# Side-chain preferences of a nanobody designed against DsrE

The nanobody covers a largely helical surface of the sulfur reduction protein DsrE, where alanines and leucines lie among charged and polar side chains. All structures and binding effects described here are computed predictions, not measurements.

Target sequence: MQTVDFVATLFDGTSNPNKITVAFTMALNALKKGHSAMVLLMVEAVELGKPAMLDPIDIGKPFSPAAELLEQFLAAGGRIGICGSCMIHNGFTAEEMVPGYEIITAPDVIDLLMAAKGSLQIT

Starting binder sequence: EVQLVESGGGLVQPGRSLTLSCAASGFDFRNASMGWYRQAPGKQRELVAAISSRATLYADSVKGRFTISRDNAKNSIYLQMNSLRPEDTALYYCAAALRIGPDFKYWGQGTQVTVSS

Structure prediction before any mutation:
């Protein structure tokens, strides 16, 4: 598993738009500072792996809309990981997820966190 | 076959401008993410700027001085570098991910930019 400098983990889905917004804000700032970055979607957050899930999320100033943050993150080579066990448990298939998002295992998550220079767990 | 060819590097004085070009072929340019990275001797490669059909992003160190752009008709990206500083001296690489989102897998050979008086 190719590792990154910064890992942000998300656990809540669309029921908590503030957490989604903050996770992507921080991951984007890691890219802006020259670090590689990955956002890990776990538990309920695996639903965010489906297309367009961030589109309605705009929590207001001083934050940018979540879809804008996501597009900037992806444009700069930011990576999205989806917990495979969590995905299956929530009734989703890999085919439903955005192409290019990575389906990851529990060992992958550990490797990513242990190799990172920094991490933020947004629970 | 994916190919990325950089050009436009050179020796310039501090405060001057330079434009880098990267011609791309062998993939669906319109749906790719592309970017400029740089590596100074003894340092890790770092992001300078990235662009997709949906967004742009700049490293903090170059924001306001550098502008990334793309021309879909020429399958090319550009980096306009203004107000150059000695700290911008590096080998500049064009990079591509064949879709928006994944790590950049394809890299050019690089073009050298040297800023010195």
């Amino acid at each position: 598993m190719q590792t990154v400098d910064f890992v942000a983990t998300l656990f809540d889905g669309t029921s908590n738009p503030n957490k989604i917004t903050v996770a992507f804000t921080m991951a984007l700032n890691a890219l802006k500072k020259g670090h590689s970055a990955m956002v890990l979607l776990m538990v309920e957050a695996v639903e965010l792996g489906k297309p367009a899930m961030l589109d309605p999320i705009d929590i207001g100033k001083p934050f940018s809309p979540a879809a804008e943050l996501l597009e900037q993150f992806l444009a700069a080579g930011g990576r999205i990981g989806i917990c495979g066990s969590c995905m299956i448990h929530n009734g989703f298939t890999a085919e439903e997820m955005v192409p290019g998002y990575e389906i990851i295992t529990a060992p992958d998550v550990i490797d990513l966190l242990m190799a990172a220079k920094g991490s933020l767990q947004i629970t | 076959e994916v190919q990325l060819v950089e050009s436009g590097g050179g020796l310039v004085q501090p405060g001057r401008s330079l434009t880098l070009s990267c011609a791309a072929s062998g993939f669906d340019f319109r749906n790719a993410s592309m970017g400029w990275y740089r590596q100074a001797p003894g340092k890790q490669r770092e992001l300078v700027a990235a662009i997709s059909s949906r967004a742009t992003l700049y490293a903090d160190s170059v924001k306001g001085r550098f502008t990334i752009s793309r021309d879909n008709a020429k399958n090319s990206i550009y980096l306009q570098m203004n107000s150059l500083r000695p700290e911008d001296t590096a080998l500049y690489y064009c990079a591509a991910a064949l879709r928006i989102g994944p790590d950049f897998k394809y890299w050019g050979q690089g073009t050298q930019v040297t800023v010195s008086s």

Numbering is sequential along each chain and follows no antibody scheme. Residues belong to the binder unless identified as the target's. At the start, the binding loops CDR1, CDR2 and CDR3 gather around a helix end and the stretch after it, target Glu71 to Arg79. CDR2 also reaches target Leu28 and Lys32 on a second helix.

## Trial 1: Ala55 and Gly101

Serine goes in place of Ala55, which rests against target Glu71 and Gln72, and aspartate in place of Gly101, which grazes target Leu74 and Gly77 to Arg79. For binding, the pair is predicted to be strongly detrimental. No reliable pose emerges, so the loss cannot be traced to either added polar group.

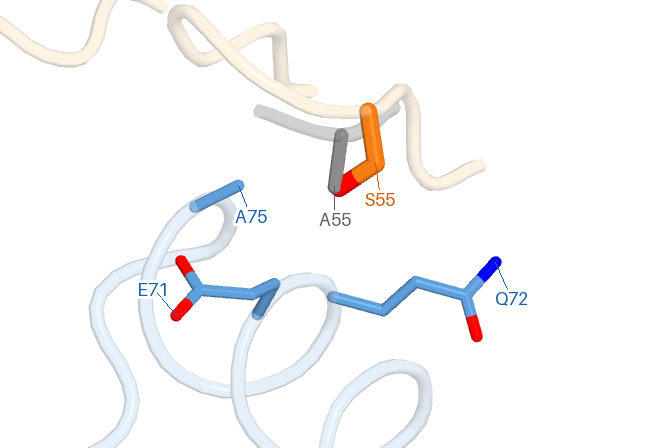
Serine in place of Ala55, overlaid on the earlier pose, with the old side chain gray, the new one orange and target Glu71, Gln72 and Ala75 blue. The close-ups each come from a single predicted structure, whose polar contacts are dashed; the discussion ignores those that don't recur across predictions.

## Trial 2: Tyr58 and Ile100

This trial puts glutamine in place of Tyr58, which brushes target Lys32, and arginine in place of Ile100, which lies against target Leu74. Modelled binding moves sharply downward from the start. The binder's placement becomes uncertain. A charge may suit the target leucine poorly, although the lost aromatic ring could also matter.

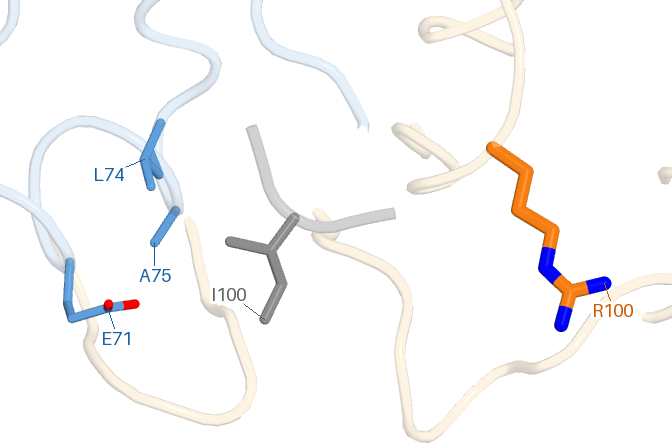
Arginine in place of Ile100, overlaid on the earlier pose, with target Glu71, Leu74 and Ala75.

## Trial 3: Ser33 and Leu57

Alanine in place of Ser33, which touches target Ala75, accompanies phenylalanine in place of Leu57, which sits among target Leu28, Lys32 and Ala76. The variant's predicted grip is far looser than before. Its contacts cannot be assigned, and crowding by the ring and loss of the hydroxyl are both possible causes.

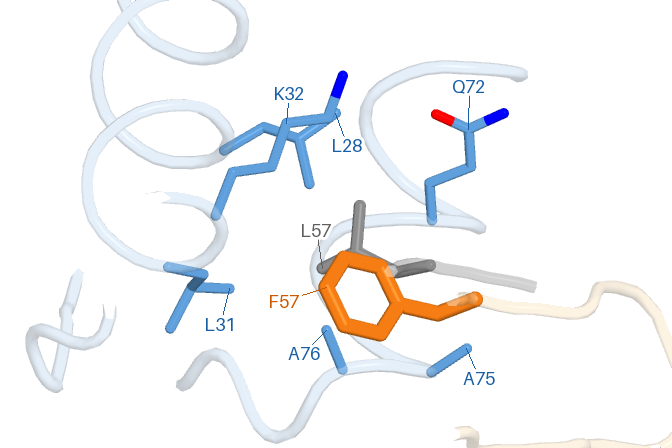
Phenylalanine in place of Leu57, with target Leu28, Leu31, Lys32, Gln72, Ala75 and Ala76.

## Trial 4: Ser52

Ser52 in CDR2 sits against target Ala75. Introducing arginine in place of Ser52 brings a large decline in computed binding. No dependable complex results, probably because a long, charged side chain cannot fit so close to the helix.

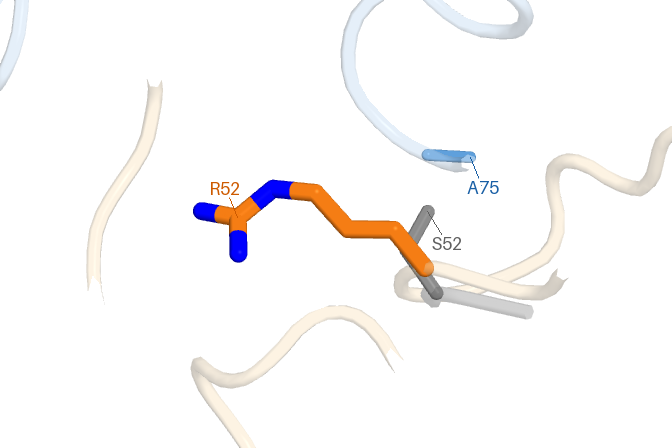
Arginine in place of Ser52, with target Ala75.

## Trial 5: Lys105

Serine goes in place of Lys105, a CDR3 residue with no lasting target contact. The variant is predicted to bind more strongly than the start and becomes the best design so far.

Ser105 also lacks a consistent partner, but the pose shifts. Ser33 gains a hydrogen bond to the backbone of target Leu74, Leu57 moves from target Ala76 to Gln72, and Phe104 replaces Asp103 against target Arg79. Ile100 leaves target Leu74. The benefit appears indirect, perhaps arising from loop shape or charge.

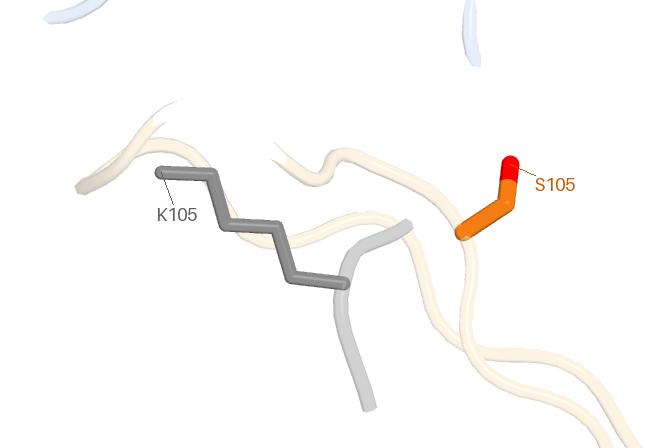
Serine in place of Lys105, with no target residue near enough to draw.

## Trial 6: Ser33 and Ser52

The substitutions are leucine in place of Ser33 and valine in place of Ser52. Both serines touch target Ala75, and Ser33 bonds to the backbone of target Leu74. The predicted effect on binding is severely detrimental. The variant has no trustworthy pose, plausibly because it adds bulk and removes hydroxyls at a close approach.

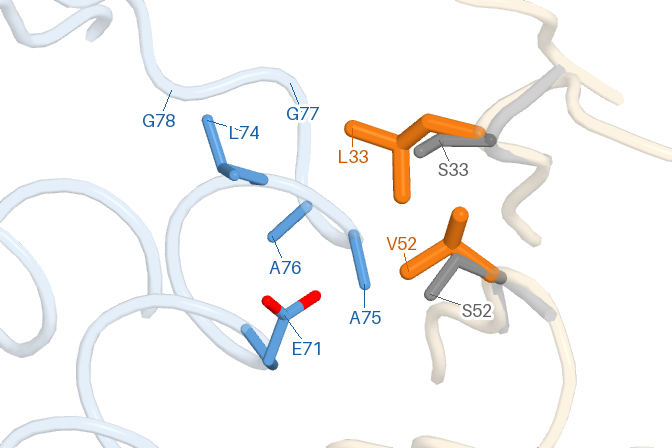
Leucine in place of Ser33 and valine in place of Ser52, overlaid on the earlier pose, with target Glu71 and Leu74 to Gly78.

## Trial 7: Asp103 and Phe104

Serine goes in place of Asp103, which skims target Gln2, and glycine in place of Phe104, which leans on target Arg79. Computed binding moves upward from the best design so far, and both substitutions are kept.

The new residues only graze the target's N-terminus, and the binder repositions. Framework Tyr37 hydrogen-bonds to the backbone of target Leu31 and meets target Gly34, while Gln44 bonds to target Lys33. These contacts may outweigh the loss of the Arg54 salt bridge to target Glu71 and of Ser33 packing against target Ala75.

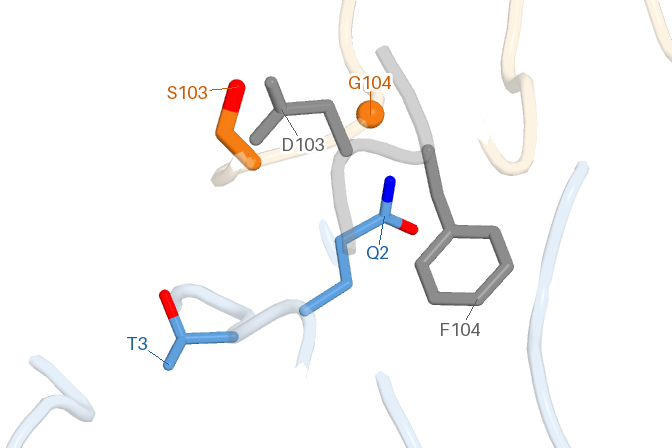
Serine in place of Asp103 and glycine in place of Phe104, with the old binder overlaid on the new pose beside target Gln2 and Thr3.

## Trial 8: Ser33 and Ala50

Phenylalanine in place of Ser33, still bonded to the backbone of target Leu74, is paired with valine in place of Ala50, which contacts target Ala76. The modelled grip is much looser than before. No clear binding arrangement is found, and either larger side chain could be holding the binder off the helix.

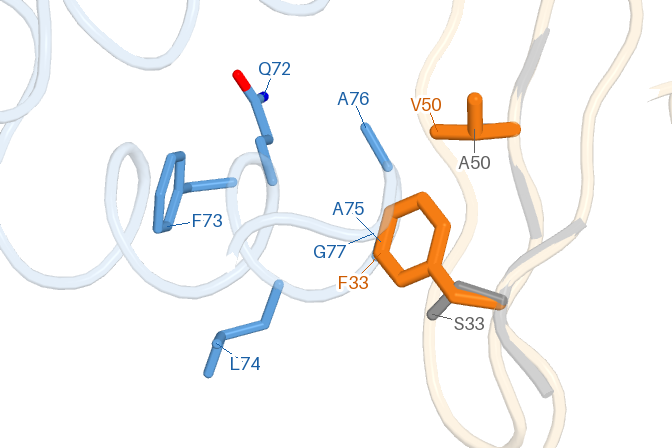
Phenylalanine in place of Ser33 and valine in place of Ala50, overlaid on the earlier pose, with target Gln72 to Gly77.

## Trial 9: Leu98 and Gly101

Leu98 and Gly101 both hydrogen-bond through their backbones to target Gln2. Glutamine in place of Leu98 and lysine in place of Gly101 together give a steep decline in predicted binding. The pose is unresolved. Because the old bonds use main-chain atoms, a change in CDR3 shape is a possible cause.

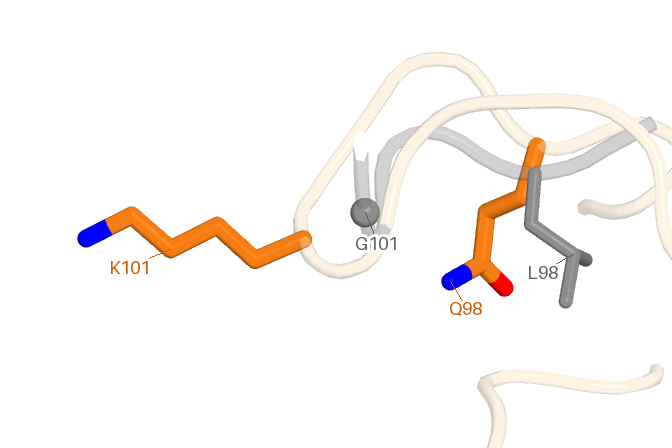
Glutamine in place of Leu98 and lysine in place of Gly101, overlaid on the earlier pose, with no target residue near enough to draw.

## Trial 10: Pro102

Glutamine goes in place of Pro102, whose backbone bonds to that of target Thr3. The variant is expected to bind far less strongly than the best design so far. It cannot be placed reliably, which suggests that in this design the proline ring helps hold CDR3 against the target's N-terminus.

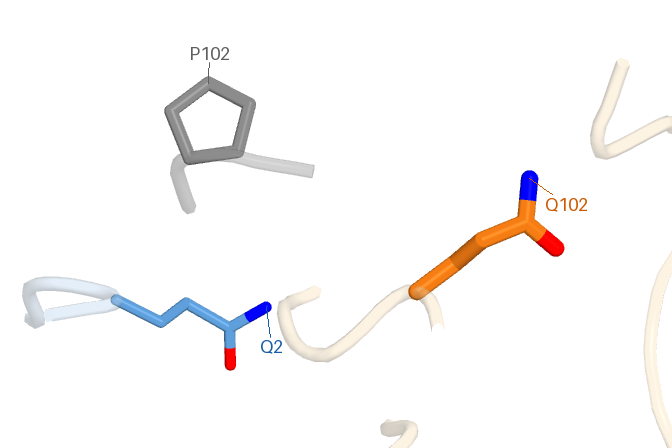
Glutamine in place of Pro102, overlaid on the earlier pose, with target Gln2.

## Trial 11: Gly101

This trial puts histidine in place of Gly101, whose backbone bonds to target Gln2. The substitution is highly detrimental to modelled binding. No convincing pose remains, as with the earlier variants carrying aspartate or lysine here. The loop may need glycine's small size or backbone freedom.

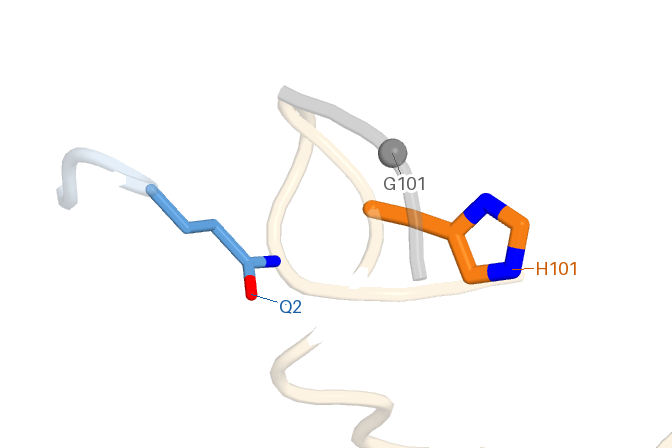
Histidine in place of Gly101, with target Gln2.

## Trial 12: Leu57 and Pro102

Valine in place of Leu57, which touches target Gln72, joins glutamine in place of Pro102, the backbone partner of target Thr3. Predicted binding moves sharply upward, and both substitutions are carried forward.

In a shifted pose, Val57 contacts target Lys32 and Gln72, while Gln102 has no stable partner. Ser33 regains target Ala75, Tyr37 switches its hydrogen bond to the backbone of target Ala76, and Gln44 switches to target His35. Only Val57 separates this variant from that of trial 10. Its shorter, branched side chain may allow a seating that no longer depends on the proline, although it is not tested without Gln102.

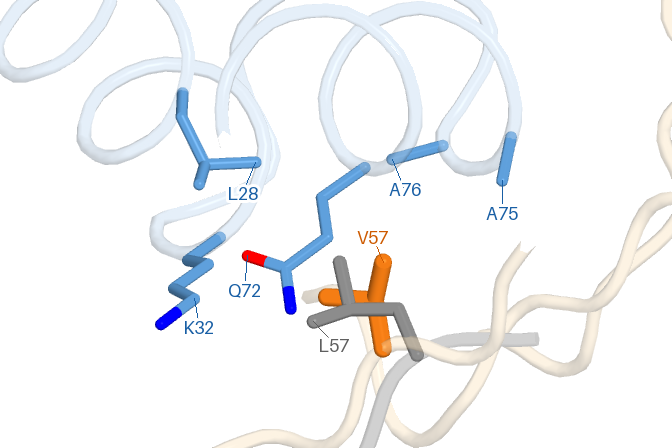
Valine in place of Leu57, with target Leu28, Lys32, Gln72, Ala75 and Ala76.

## Trial 13: Gly104

Phenylalanine returns in place of Gly104, which now makes no persistent target contact. The computed grip is tighter than before, making this the best design so far.

The ring covers target Ala76 and Gly77, probably burying surface that glycine leaves open. Leu47 gains contact with target Leu31, and Asp60 forms a salt bridge with target Lys32. Ser33 moves its hydrogen bond to the backbone of target Ala75, while Tyr37 and Arg99 lose their bonds to the target backbone. Since the ring's removal is part of an improvement in trial 7, its value may depend on the surrounding residues and pose.

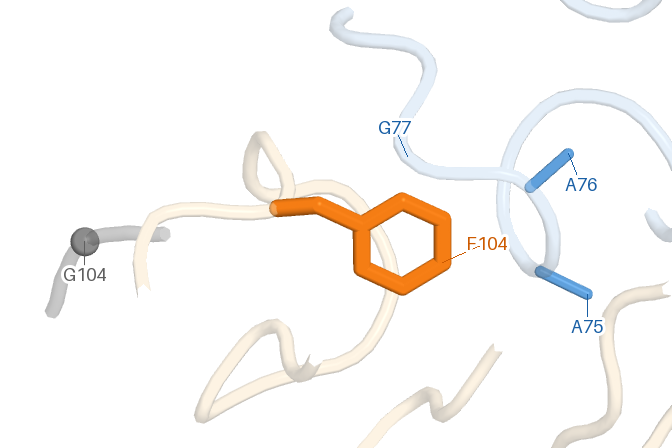
Phenylalanine in place of Gly104, with the old binder overlaid on the new pose beside target Ala75, Ala76 and Gly77.

## Trial 14: Arg30 and Phe104

Arg30 has no regular target contact, and Phe104 covers target Ala76 and Gly77. Introducing lysine in place of Arg30 and tyrosine in place of Phe104 yields essentially no shift in predicted binding, and neither is kept. Tyr104 preserves the packing and adds a hydrogen bond to the backbone of target Ala75, which may only repay the cost of removing its hydroxyl from water.

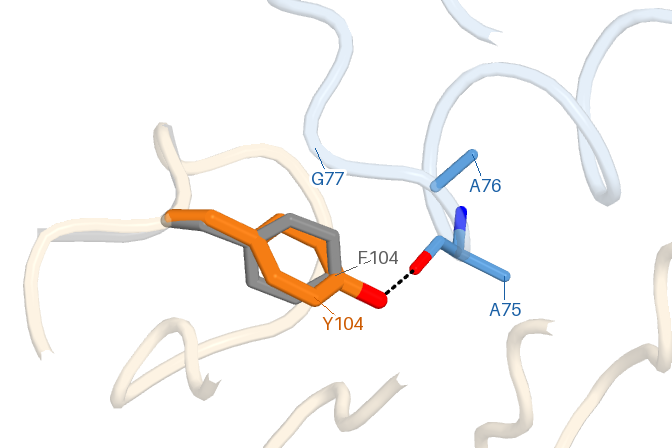
Tyrosine in place of Phe104, with target Ala75, Ala76 and Gly77.

## Trial 15: Ile100 and Phe104

Leucine goes in place of Ile100, which again touches target Leu74, and methionine in place of Phe104, over target Ala76 and Gly77. The variant is modelled to bind about as strongly as the best design so far, which is retained. Both new residues keep those contacts, although Ser33 loses its hydrogen bond and Leu47 leaves target Leu31. Nonpolar bulk seems to matter more here than exact shape.

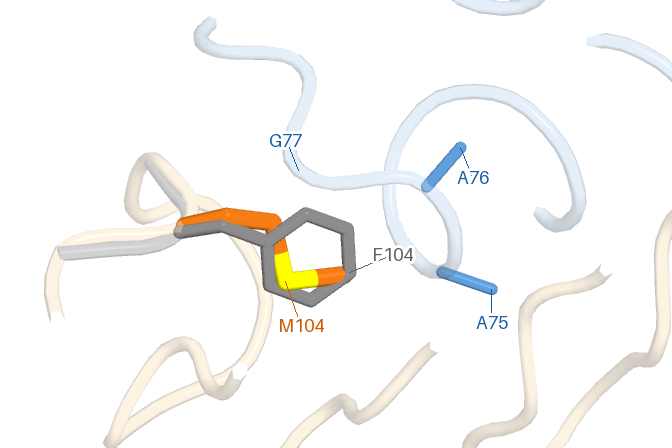
Methionine in place of Phe104, with target Ala75, Ala76 and Gly77.

## Trial 16: Val57 and Ser103

Alanine in place of Val57, which spans target Lys32 and Gln72, accompanies tyrosine in place of Ser103, which brushes target Gln2, Gly77 and Arg79. The pair is detrimental to predicted binding and is dropped. Tyr103 settles against target Gln2 and Ser36, while Ala57 reaches only target Gln72. Alanine may be too short to bridge the helices, though the tyrosine could also contribute.

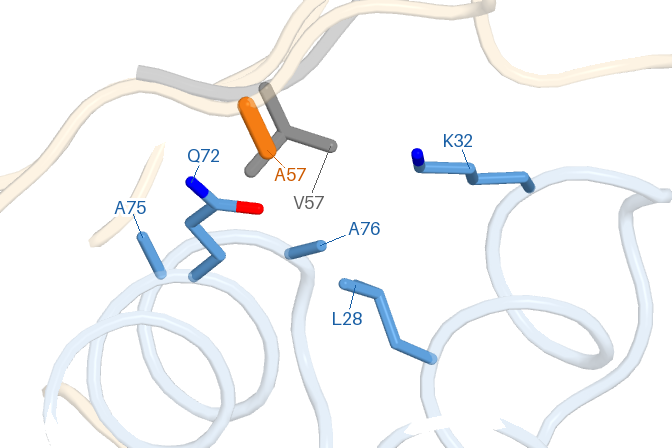
Alanine in place of Val57, with target Leu28, Lys32, Gln72, Ala75 and Ala76.

## Trial 17: Ala55

Leucine goes in place of Ala55, which lies against target Glu71 and Gln72. Modelled binding moves downward from the best design so far. Leu55 keeps both contacts and adds target Ala75, but packing is lost between Ser33 and target Ala75, Leu47 and target Leu31, and Arg54 and target Glu71. The extra bulk probably pushes the rest of the interface out of position.

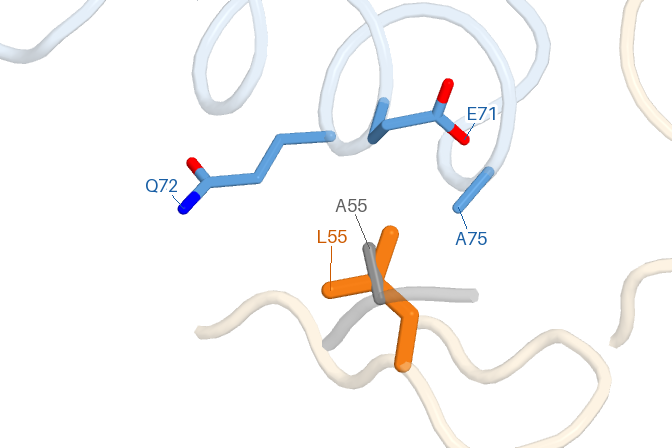
Leucine in place of Ala55, with target Glu71, Gln72 and Ala75.

## Trial 18: Ala50 and Ala55

Methionine goes in place of Ala50, which meets target Ala76, and threonine in place of Ala55, beside target Glu71 and Gln72. The predicted grip is far looser than before. Those contacts persist and Met50 also reaches target Ala75, but Ser33 and Ser52 no longer pack against that alanine, and Leu47 leaves target Leu31. One or both larger residues may act as a wedge.

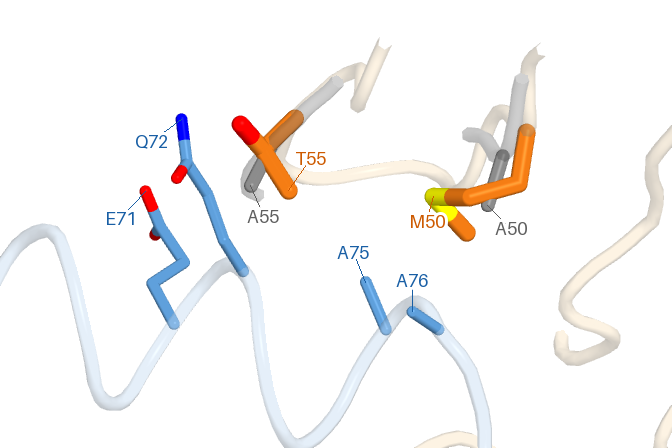
Methionine in place of Ala50 and threonine in place of Ala55, with target Glu71, Gln72, Ala75 and Ala76.

## The best design and what the target favors

The best design overall comes from trial 13 and is predicted to bind far more strongly than the start. It differs from the start by Val57, Gln102, Ser103 and Ser105.

Final binder sequence: EVQLVESGGGLVQPGRSLTLSCAASGFDFRNASMGWYRQAPGKQRELVAAISSRATVYADSVKGRFTISRDNAKNSIYLQMNSLRPEDTALYYCAAALRIGQSFSYWGQGTQVTVSS

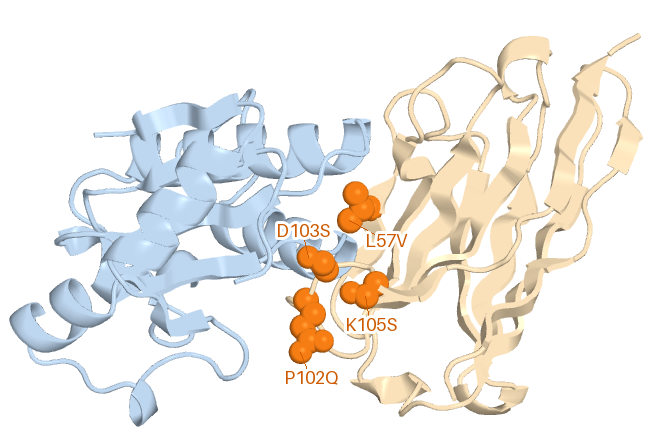
The whole final complex, with the target pale blue, the binder pale orange and side chains that differ from the start as orange spheres.

The predictions favor small residues against the target helix from Glu71 to Ala76, namely Ser33, Ala50, Ser52 and Ala55, with Ser33 hydrogen-bonding to the target backbone. Around them, they favor nonpolar contacts: valine at 57 between target Lys32 and Gln72, isoleucine or leucine at 100 on target Leu74, and phenylalanine, tyrosine or methionine at 104 over target Ala76 and Gly77. The modelled interface also includes salt bridges from Arg54 to target Glu71 and from Asp60 to target Lys32, along with framework contacts from Gln44 and Leu47, though no trial varies these four.

The main thing to avoid is added bulk at binder positions 33, 50, 52 and 55. Every variant that enlarges one of them is predicted to bind less well, although only 52 and 55 are tested singly. The predictions also favor keeping Gly101, and they give no reward for an extra contact that comes at the expense of the close fit around target Ala75.